User: The target is the phosphocarrier protein HPr from Mycoplasmatota.

Target sequence: MEREFVVTNEQGIHARPATKLVQLANDFSADLDLLYKGSTVDLKSIMGVLSLGVTRGSLVVIRANGEDENEAIKQITKFFQELNN

Starting antibody Fv, numbered sequentially along each chain: VH: DVQLQESGPSLVKPSQTLSLTCSVTGDLKGVRFWSWIRKFPGNRLEYMGYVFDDERTVYNPSLKSRISITRDTSKNQYYLDLNSVTTEDTATYYCANRNLRYWGQGTLVTVSA VL: DIVLTQSPATLSVTPGNSVSLSCRASQSVSNRLHWYQQKSHESPRLLIKYTDSLESGIPSRFSGSGSGTDFTLSINSVETEDFGMYFCQQSLSSTYTFGGGTKLEIK

Here is the predicted structure of the unmutated complex.
Amino acid sequence: MEREFVVTNEQGIHARPATKLVQLANDFSADLDLLYKGSTVDLKSIMGVLSLGVTRGSLVVIRANGEDENEAIKQITKFFQELNN
Amino acid sequence: DVQLQESGPSLVKPSQTLSLTCSVTGDLKGVRFWSWIRKFPGNRLEYMGYVFDDERTVYNPSLKSRISITRDTSKNQYYLDLNSVTTEDTATYYCANRNLRYWGQGTLVTVSA
Amino acid sequence: DIVLTQSPATLSVTPGNSVSLSCRASQSVSNRLHWYQQKSHESPRLLIKYTDSLESGIPSRFSGSGSGTDFTLSINSVETEDFGMYFCQQSLSSTYTFGGGTKLEIK
């Protein structure tokens, strides 16, 4: 299951929102990947997420695969909605 | 689709170490955290802590000096050690995953002289 | 620690009526508030996750609402199988805490 998100907050996915996103991702048993500009990293890895350098205006894709993939995507969607406001 | 089973002694003497094992079966894909919870007489639940796949731990501060949670991934087993127990540690002990969706059946541990 | 205060401690209800159970947090937990049922001699069962998301296999008569510090579990048309203990739990902090529970019993 994949879903696209546009990051519109001024500072992108910097250390504080990256930490929150990784903590949220670790609530789920599903495999979760963050895709950006052809790179794929484990969404459950803070070092992976920070390494992508996602900035304002960026399109990212979240790939989820597992029994709780639907709930994971639902909660990640809420995370990006909160981040972008 | 994940099953957890606690095992260990049902009676422990004061000042000893309480040691429990959680055995896990089923589809473990993506599950990275394993936790222990206890329920005291009177229905109070206490989250004790969890261990990550990479062996990092998070412990309830009230237990930090006495608690150790470890794992053996080759056996799909997780362990609770609680040192220097008193009668106040009498409780039903549960293992669970971090988000508390999958629970073991619980095992009653009585601490008594 | 984030303290969760559940009220009432005991709630007596006639089957068929609806009830609401309260959970109040000592500080905001965002939406990371979850509800469990525990019947005698059973393990806790997850009912509602992230304030309002119904767990798979849980009857639709259960629902959750609230935000921040004030949360509610609602049971529409209580059935005899619903009697037991109900706990809220927060997952905002790395050390989870539970509320003291509400006992739902037959009136």

Reply: All structures and outcomes here are computed rather than measured, so real binding may differ from what is predicted.

User: The first trial is VL Y50L, in CDR-L2. What happens?

Reply: It ranks lower than the starting design, which remains the reference. An aromatic ring and its hydroxyl give way to a smaller aliphatic side chain. Neither version has a reliable placement on HPr, so no particular contact explains the drop.

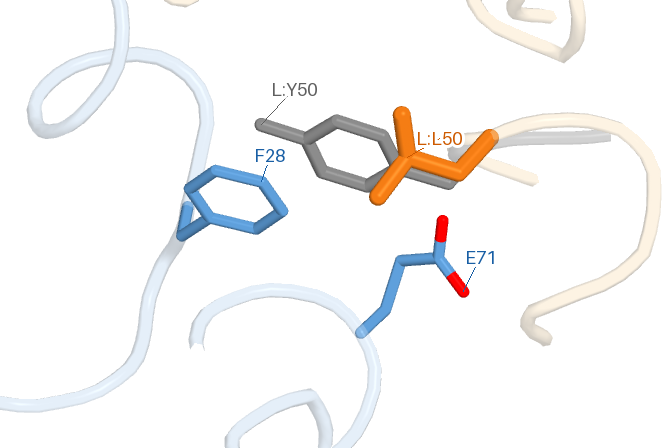
VL Y50L near target Phe28 and Glu71, with the old binder laid onto the new pose, the old side chain gray, the new one orange and target residues blue. Throughout, dashed lines are the polar contacts of just the one model drawn; the text goes by what most predictions agree on, which may be fewer bonds.

User: What about VL R32N, in CDR-L1?

Reply: The predicted effect is negative, and the swap is dropped. Asparagine is shorter than arginine and lacks its positive charge, but with the docking uncertain before and after, neither difference can be tied to the result.

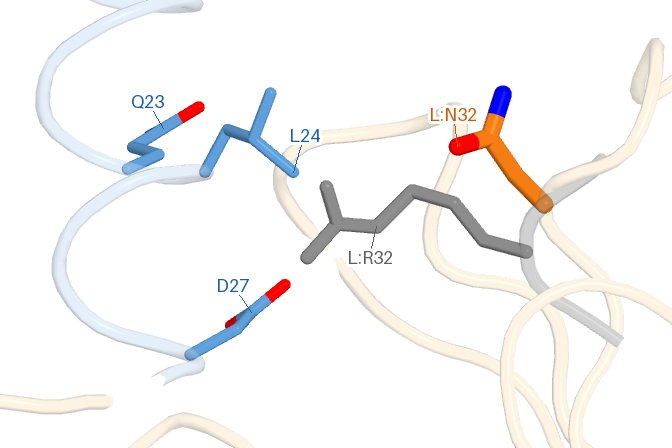
VL R32N with target Gln23, Leu24 and Asp27.

User: And VH R101H, in CDR-H3?

Reply: This is a poorer predicted binder than the reference. A long, charged side chain becomes a compact, mostly neutral ring, and there are no dependable contacts to compare.

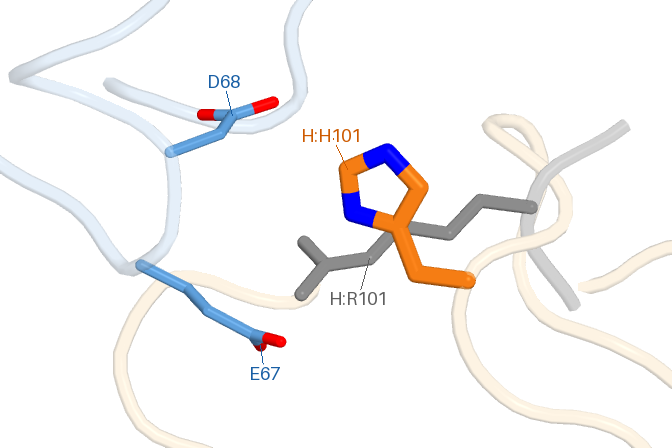
VH R101H with target Glu67 and Asp68.

User: How does VL D52Q, in CDR-L2, fare?

Reply: It is predicted to destabilize the complex, so VL Asp52 stays. Glutamine remains polar but gives up the negative charge. The binding mode is unresolved with either residue, leaving the cause open.

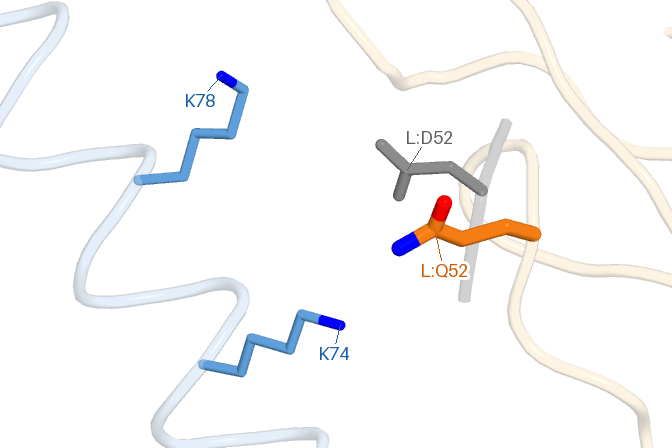
VL D52Q with target Lys74 and Lys78.

User: What does VH K29S do in CDR-H1?

Reply: The variant ranks lower and is set aside. Trading a flexible, positive lysine for a small hydroxyl group leaves the antibody's position on HPr undetermined, so contacts offer no explanation.

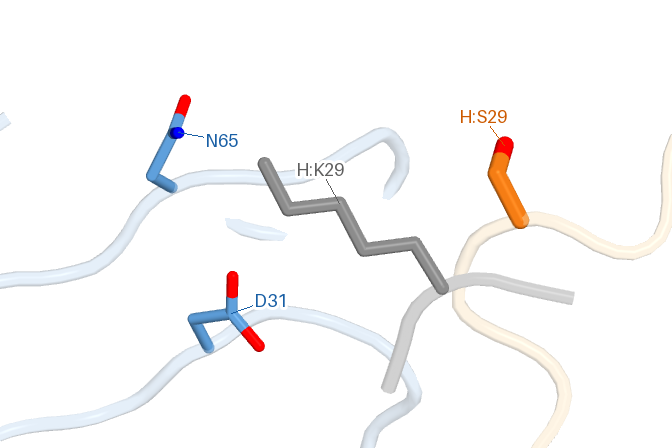
VH K29S with target Asp31 and Asn65.

User: And VL S53G, in CDR-L2?

Reply: Its predicted effect is negative, so VL Ser53 is kept. Glycine removes a hydrogen-bonding hydroxyl and generally loosens a backbone, though neither model is firm enough to show whether that matters.

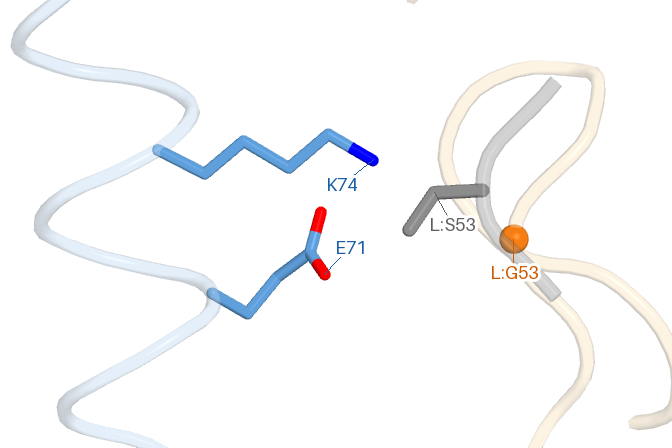
VL S53G with target Glu71 and Lys74.

User: What if VH R101E reverses the charge in CDR-H3?

Reply: That gives a poorer predicted binder, and the starting design is still the reference. Both histidine and glutamate fall below arginine, which may suggest a preference for positive charge, but no trustworthy contact supports this.

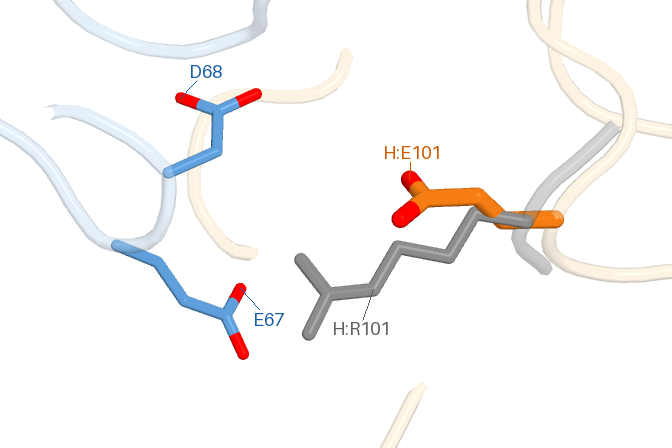
VH R101E with target Glu67 and Asp68.

User: Next is VL N31F, in CDR-L1. How does it compare?

Reply: It is predicted to stabilize the complex greatly and becomes the reference. With asparagine, the antibody has no settled position. With phenylalanine it docks in a defined way, the ring lying against target Leu24, Lys78 and Phe79.

These helical residues offer a nonpolar surface, since even lysine has a hydrocarbon stem beneath its charged tip. A small polar amide is poorly suited to covering such a patch, whereas a phenyl ring can shield it from water. That probably anchors the complex.

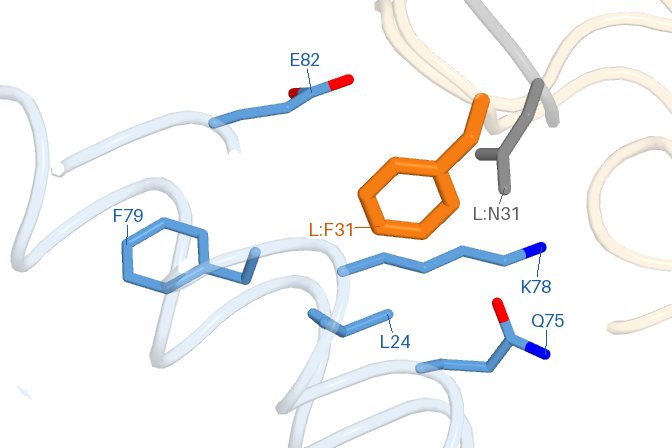
VL N31F with target Leu24, Gln75, Lys78, Phe79 and Glu82.

User: With VL Phe31 in place, what does VL L92Y do in CDR-L3?

Reply: It ranks higher, and the design carrying both swaps becomes the reference. The leucine only grazes target Gln23. Tyrosine hydrogen-bonds to target Arg16 and rests against Lys20, while its backbone forms hydrogen bonds to Lys20 and Gln23. A ring with a polar tip seems well matched to these long, polar side chains.

Its neighbors adjust too. The backbone of VL Ser91 gains a hydrogen bond to target Gln23. VL Arg32 gives up its contact with target Leu24 and its salt bridge with Asp27, instead lying along Lys20 and hydrogen-bonding to that residue's backbone. The gain may reflect this whole rearrangement.

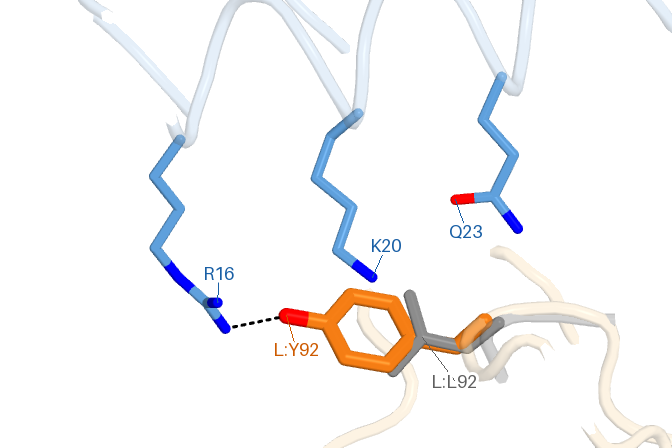
VL L92Y with target Arg16, Lys20 and Gln23.

User: What comes of VL D52L, in CDR-L2?

Reply: The predicted effect is strongly negative, so the reference stands. VL Asp52 forms a salt bridge with target Lys78, the same lysine that VL Phe31 touches. Leucine is similar in size but cannot pair with a charge, and the variant no longer docks reliably. Losing that pairing is the likely cause.

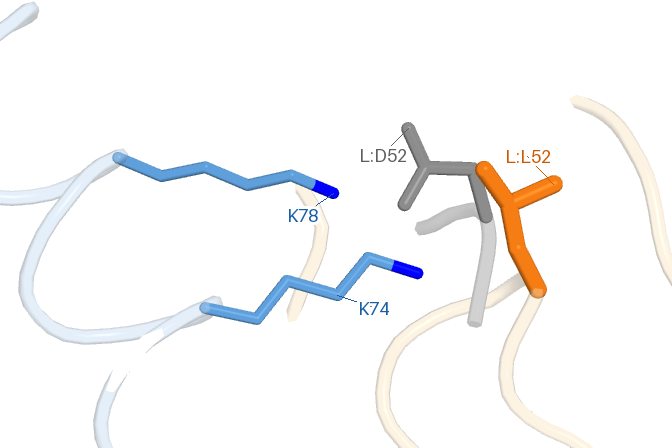
VL D52L with target Lys74 and Lys78.

User: And VH R32K, in CDR-H1?

Reply: It ranks about level with the reference and is not adopted. The arginine just brushes target Asn26 and Lys44. Lysine puts its positive charge near Lys44, which is unfavorable in principle, but there is apparently little at stake in this marginal contact.

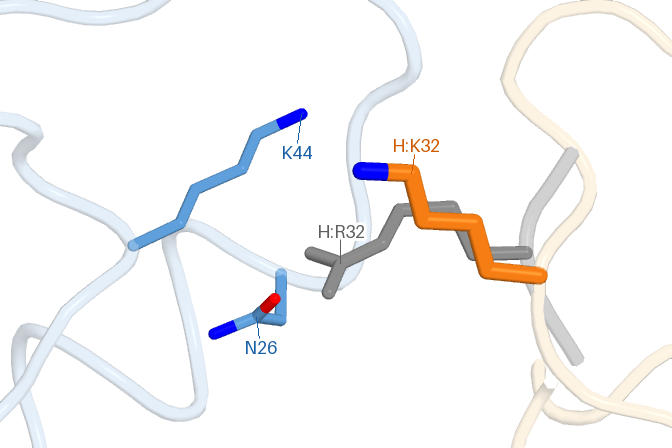
VH R32K with target Asn26 and Lys44.

User: Does VH V58D, in CDR-H2, change anything?

Reply: Its predicted effect is neutral, so VH Val58 stays. Neither valine nor aspartate makes lasting contact with HPr, which probably explains why the added charge is tolerated. Elsewhere, VH Arg98 gains a hydrogen bond to the backbone of target Asn26, and VL Arg32 leaves target Lys20 for Gln23 and Leu24, with no net benefit.

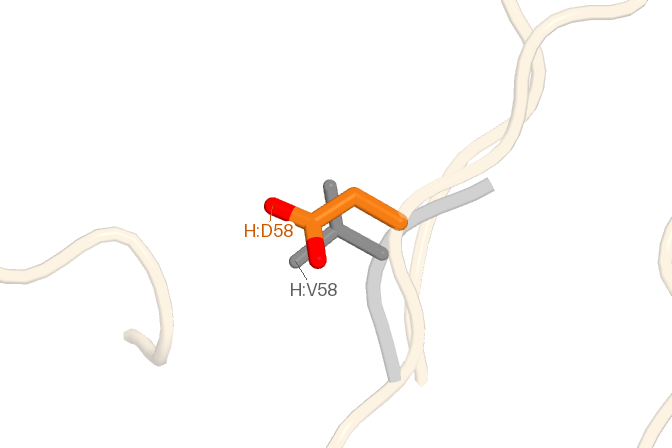
VH V58D, with no target residue close enough to be drawn.

User: How about VL F31D, in CDR-L1?

Reply: This is a far poorer predicted binder, and VL Phe31 is retained. The ring covers target Leu24, Lys78 and Phe79, whereas with aspartate no clear binding mode remains. Aspartate could in principle pair with the lysine, but it cannot cover a hydrophobic surface. Both small polar residues seen here, asparagine and aspartate, leave the docking uncertain, which supports the ring's role as an anchor.

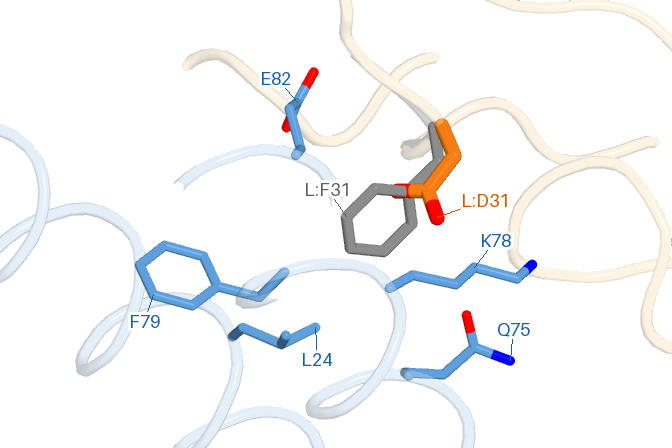
VL F31D laid onto the earlier design's pose, with target Leu24, Gln75, Lys78, Phe79 and Glu82.

User: What is the result of VL R32Y, also in CDR-L1?

Reply: The ranking is essentially unchanged, and the reference keeps arginine. Tyrosine preserves the contact with target Lys20 but loses the hydrogen bond to its backbone, and the antibody shifts on HPr.

VH Arg32 and VL Lys49 gain hydrogen bonds to the backbones of target Lys44 and Asp27, respectively, and VH Arg98 settles against target Gln23. In exchange, VH Asn99 loses its hydrogen bond to the Asp27 backbone, VL Phe31 leaves target Leu24, and VL Lys49 leaves target Glu71. These changes seem to cancel. Since asparagine ranks lower in the starting design, size may matter more than charge at this position.

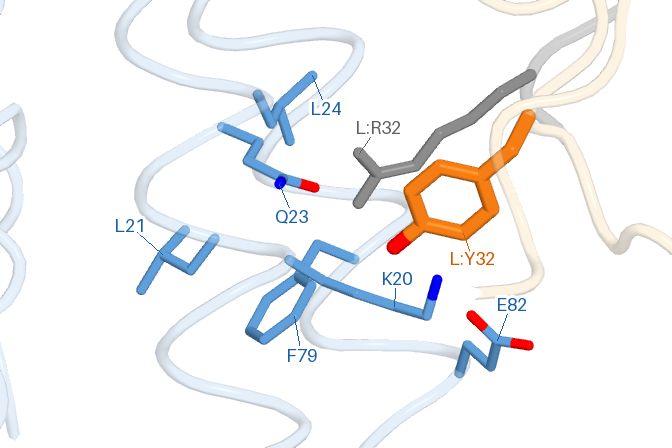
VL R32Y with target Lys20, Leu21, Gln23, Leu24, Phe79 and Glu82.

User: What does VL Y50E do in CDR-L2?

Reply: It is predicted to destabilize the complex severely and is discarded. VL Tyr50 nestles against target Leu24, Phe28 and Gln75, hydrogen-bonds to Asp27, and uses its backbone for a hydrogen bond to Lys78. With glutamate, the placement becomes unreliable. It probably suffers from lacking the ring and from bringing a negative charge toward target Asp27.

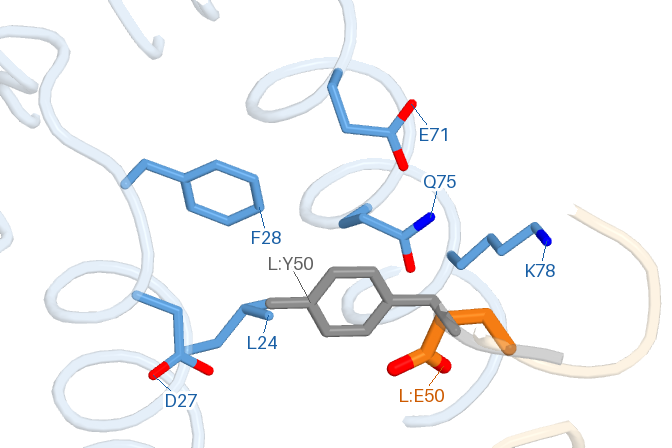
VL Y50E with target Leu24, Asp27, Phe28, Glu71, Gln75 and Lys78.

User: And VL D52F, in the same loop?

Reply: It ranks far lower, leaving the reference as it is. Phenylalanine cannot replace the salt bridge to target Lys78, and the defined docking disappears. Glutamine, leucine and phenylalanine differ in shape and polarity, yet each falls below aspartate, so the missing negative charge is the simplest explanation.

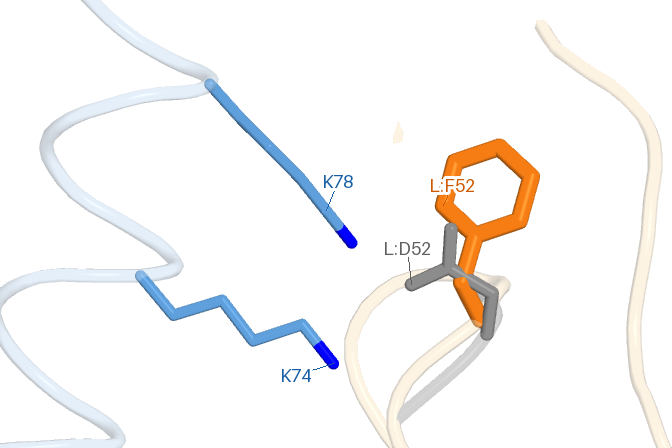
VL D52F laid onto the earlier design's pose, with target Lys74 and Lys78.

User: How does VL Y50T fare?

Reply: The predicted effect is sharply negative, and VL Tyr50 stays. This variant also has no dependable placement. Threonine keeps a hydroxyl but is probably too short to span target Leu24, Phe28 and Gln75 while reaching Asp27. Leucine offers hydrophobicity, glutamate polarity and threonine a hydroxyl, yet all rank below tyrosine, suggesting that the site favors a large ring, perhaps together with its polar tip.

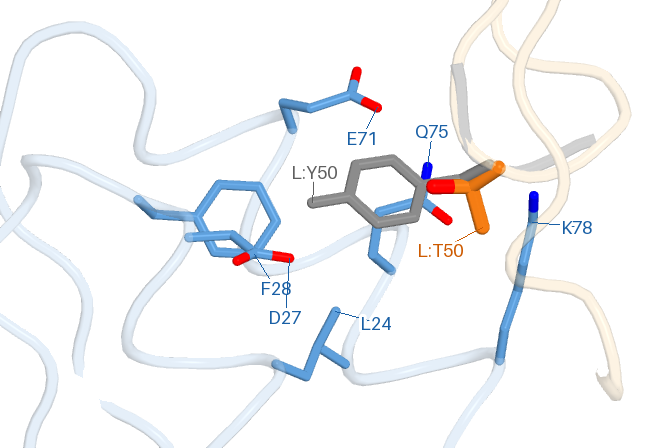
VL Y50T laid onto the earlier design's pose, with target Leu24, Asp27, Phe28, Glu71, Gln75 and Lys78.

User: Which design is best overall?

Reply: The one carrying VL N31F and VL L92Y, a far better predicted binder than the start, with a confidently modelled interface.

Its sequence is: VH: DVQLQESGPSLVKPSQTLSLTCSVTGDLKGVRFWSWIRKFPGNRLEYMGYVFDDERTVYNPSLKSRISITRDTSKNQYYLDLNSVTTEDTATYYCANRNLRYWGQGTLVTVSA VL: DIVLTQSPATLSVTPGNSVSLSCRASQSVSFRLHWYQQKSHESPRLLIKYTDSLESGIPSRFSGSGSGTDFTLSINSVETEDFGMYFCQQSYSSTYTFGGGTKLEIK

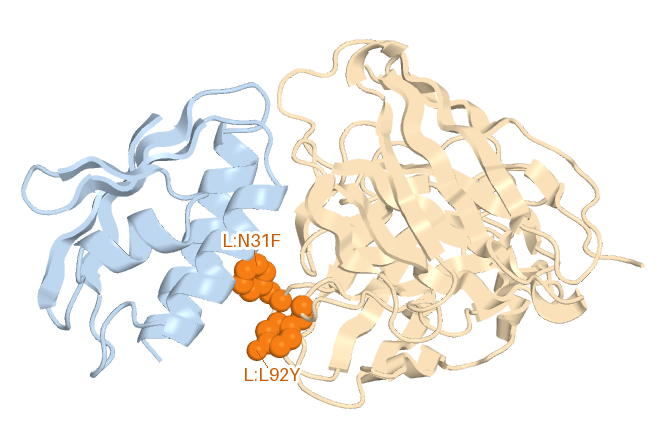
The whole final complex, with the target pale blue, the binder pale orange and the side chains that differ from the start as orange spheres.

User: What does this target want from a binder?

Reply: The predictions favor aromatic side chains against its helices, supported by well-placed polar partners, mostly from VL. Phenylalanine at VL 31 covers target Leu24, Lys78 and Phe79. Tyrosine at VL 50 meets target Leu24, Phe28 and Gln75 and bonds to Asp27. Tyrosine at VL 92 extends the interface to target Arg16, Lys20 and Gln23, and aspartate at VL 52 pairs with target Lys78.

Around these, VL Ser30 hydrogen-bonds to target Glu82, while VL Ser53 and the framework residue VL Lys49 meet target Glu71. VH Arg98 and Asn99 engage target Asp27, and VH Phe33 touches target Asn26. Of these surrounding positions only VL 53 is varied, and only in the starting design, so their individual importance is uncertain.

There appears to be some freedom at VL 32, between arginine and tyrosine, and at VH 32 and VH 58. The predictions argue most strongly against small polar residues at VL 31, giving up the ring at VL 50, and removing the negative charge at VL 52.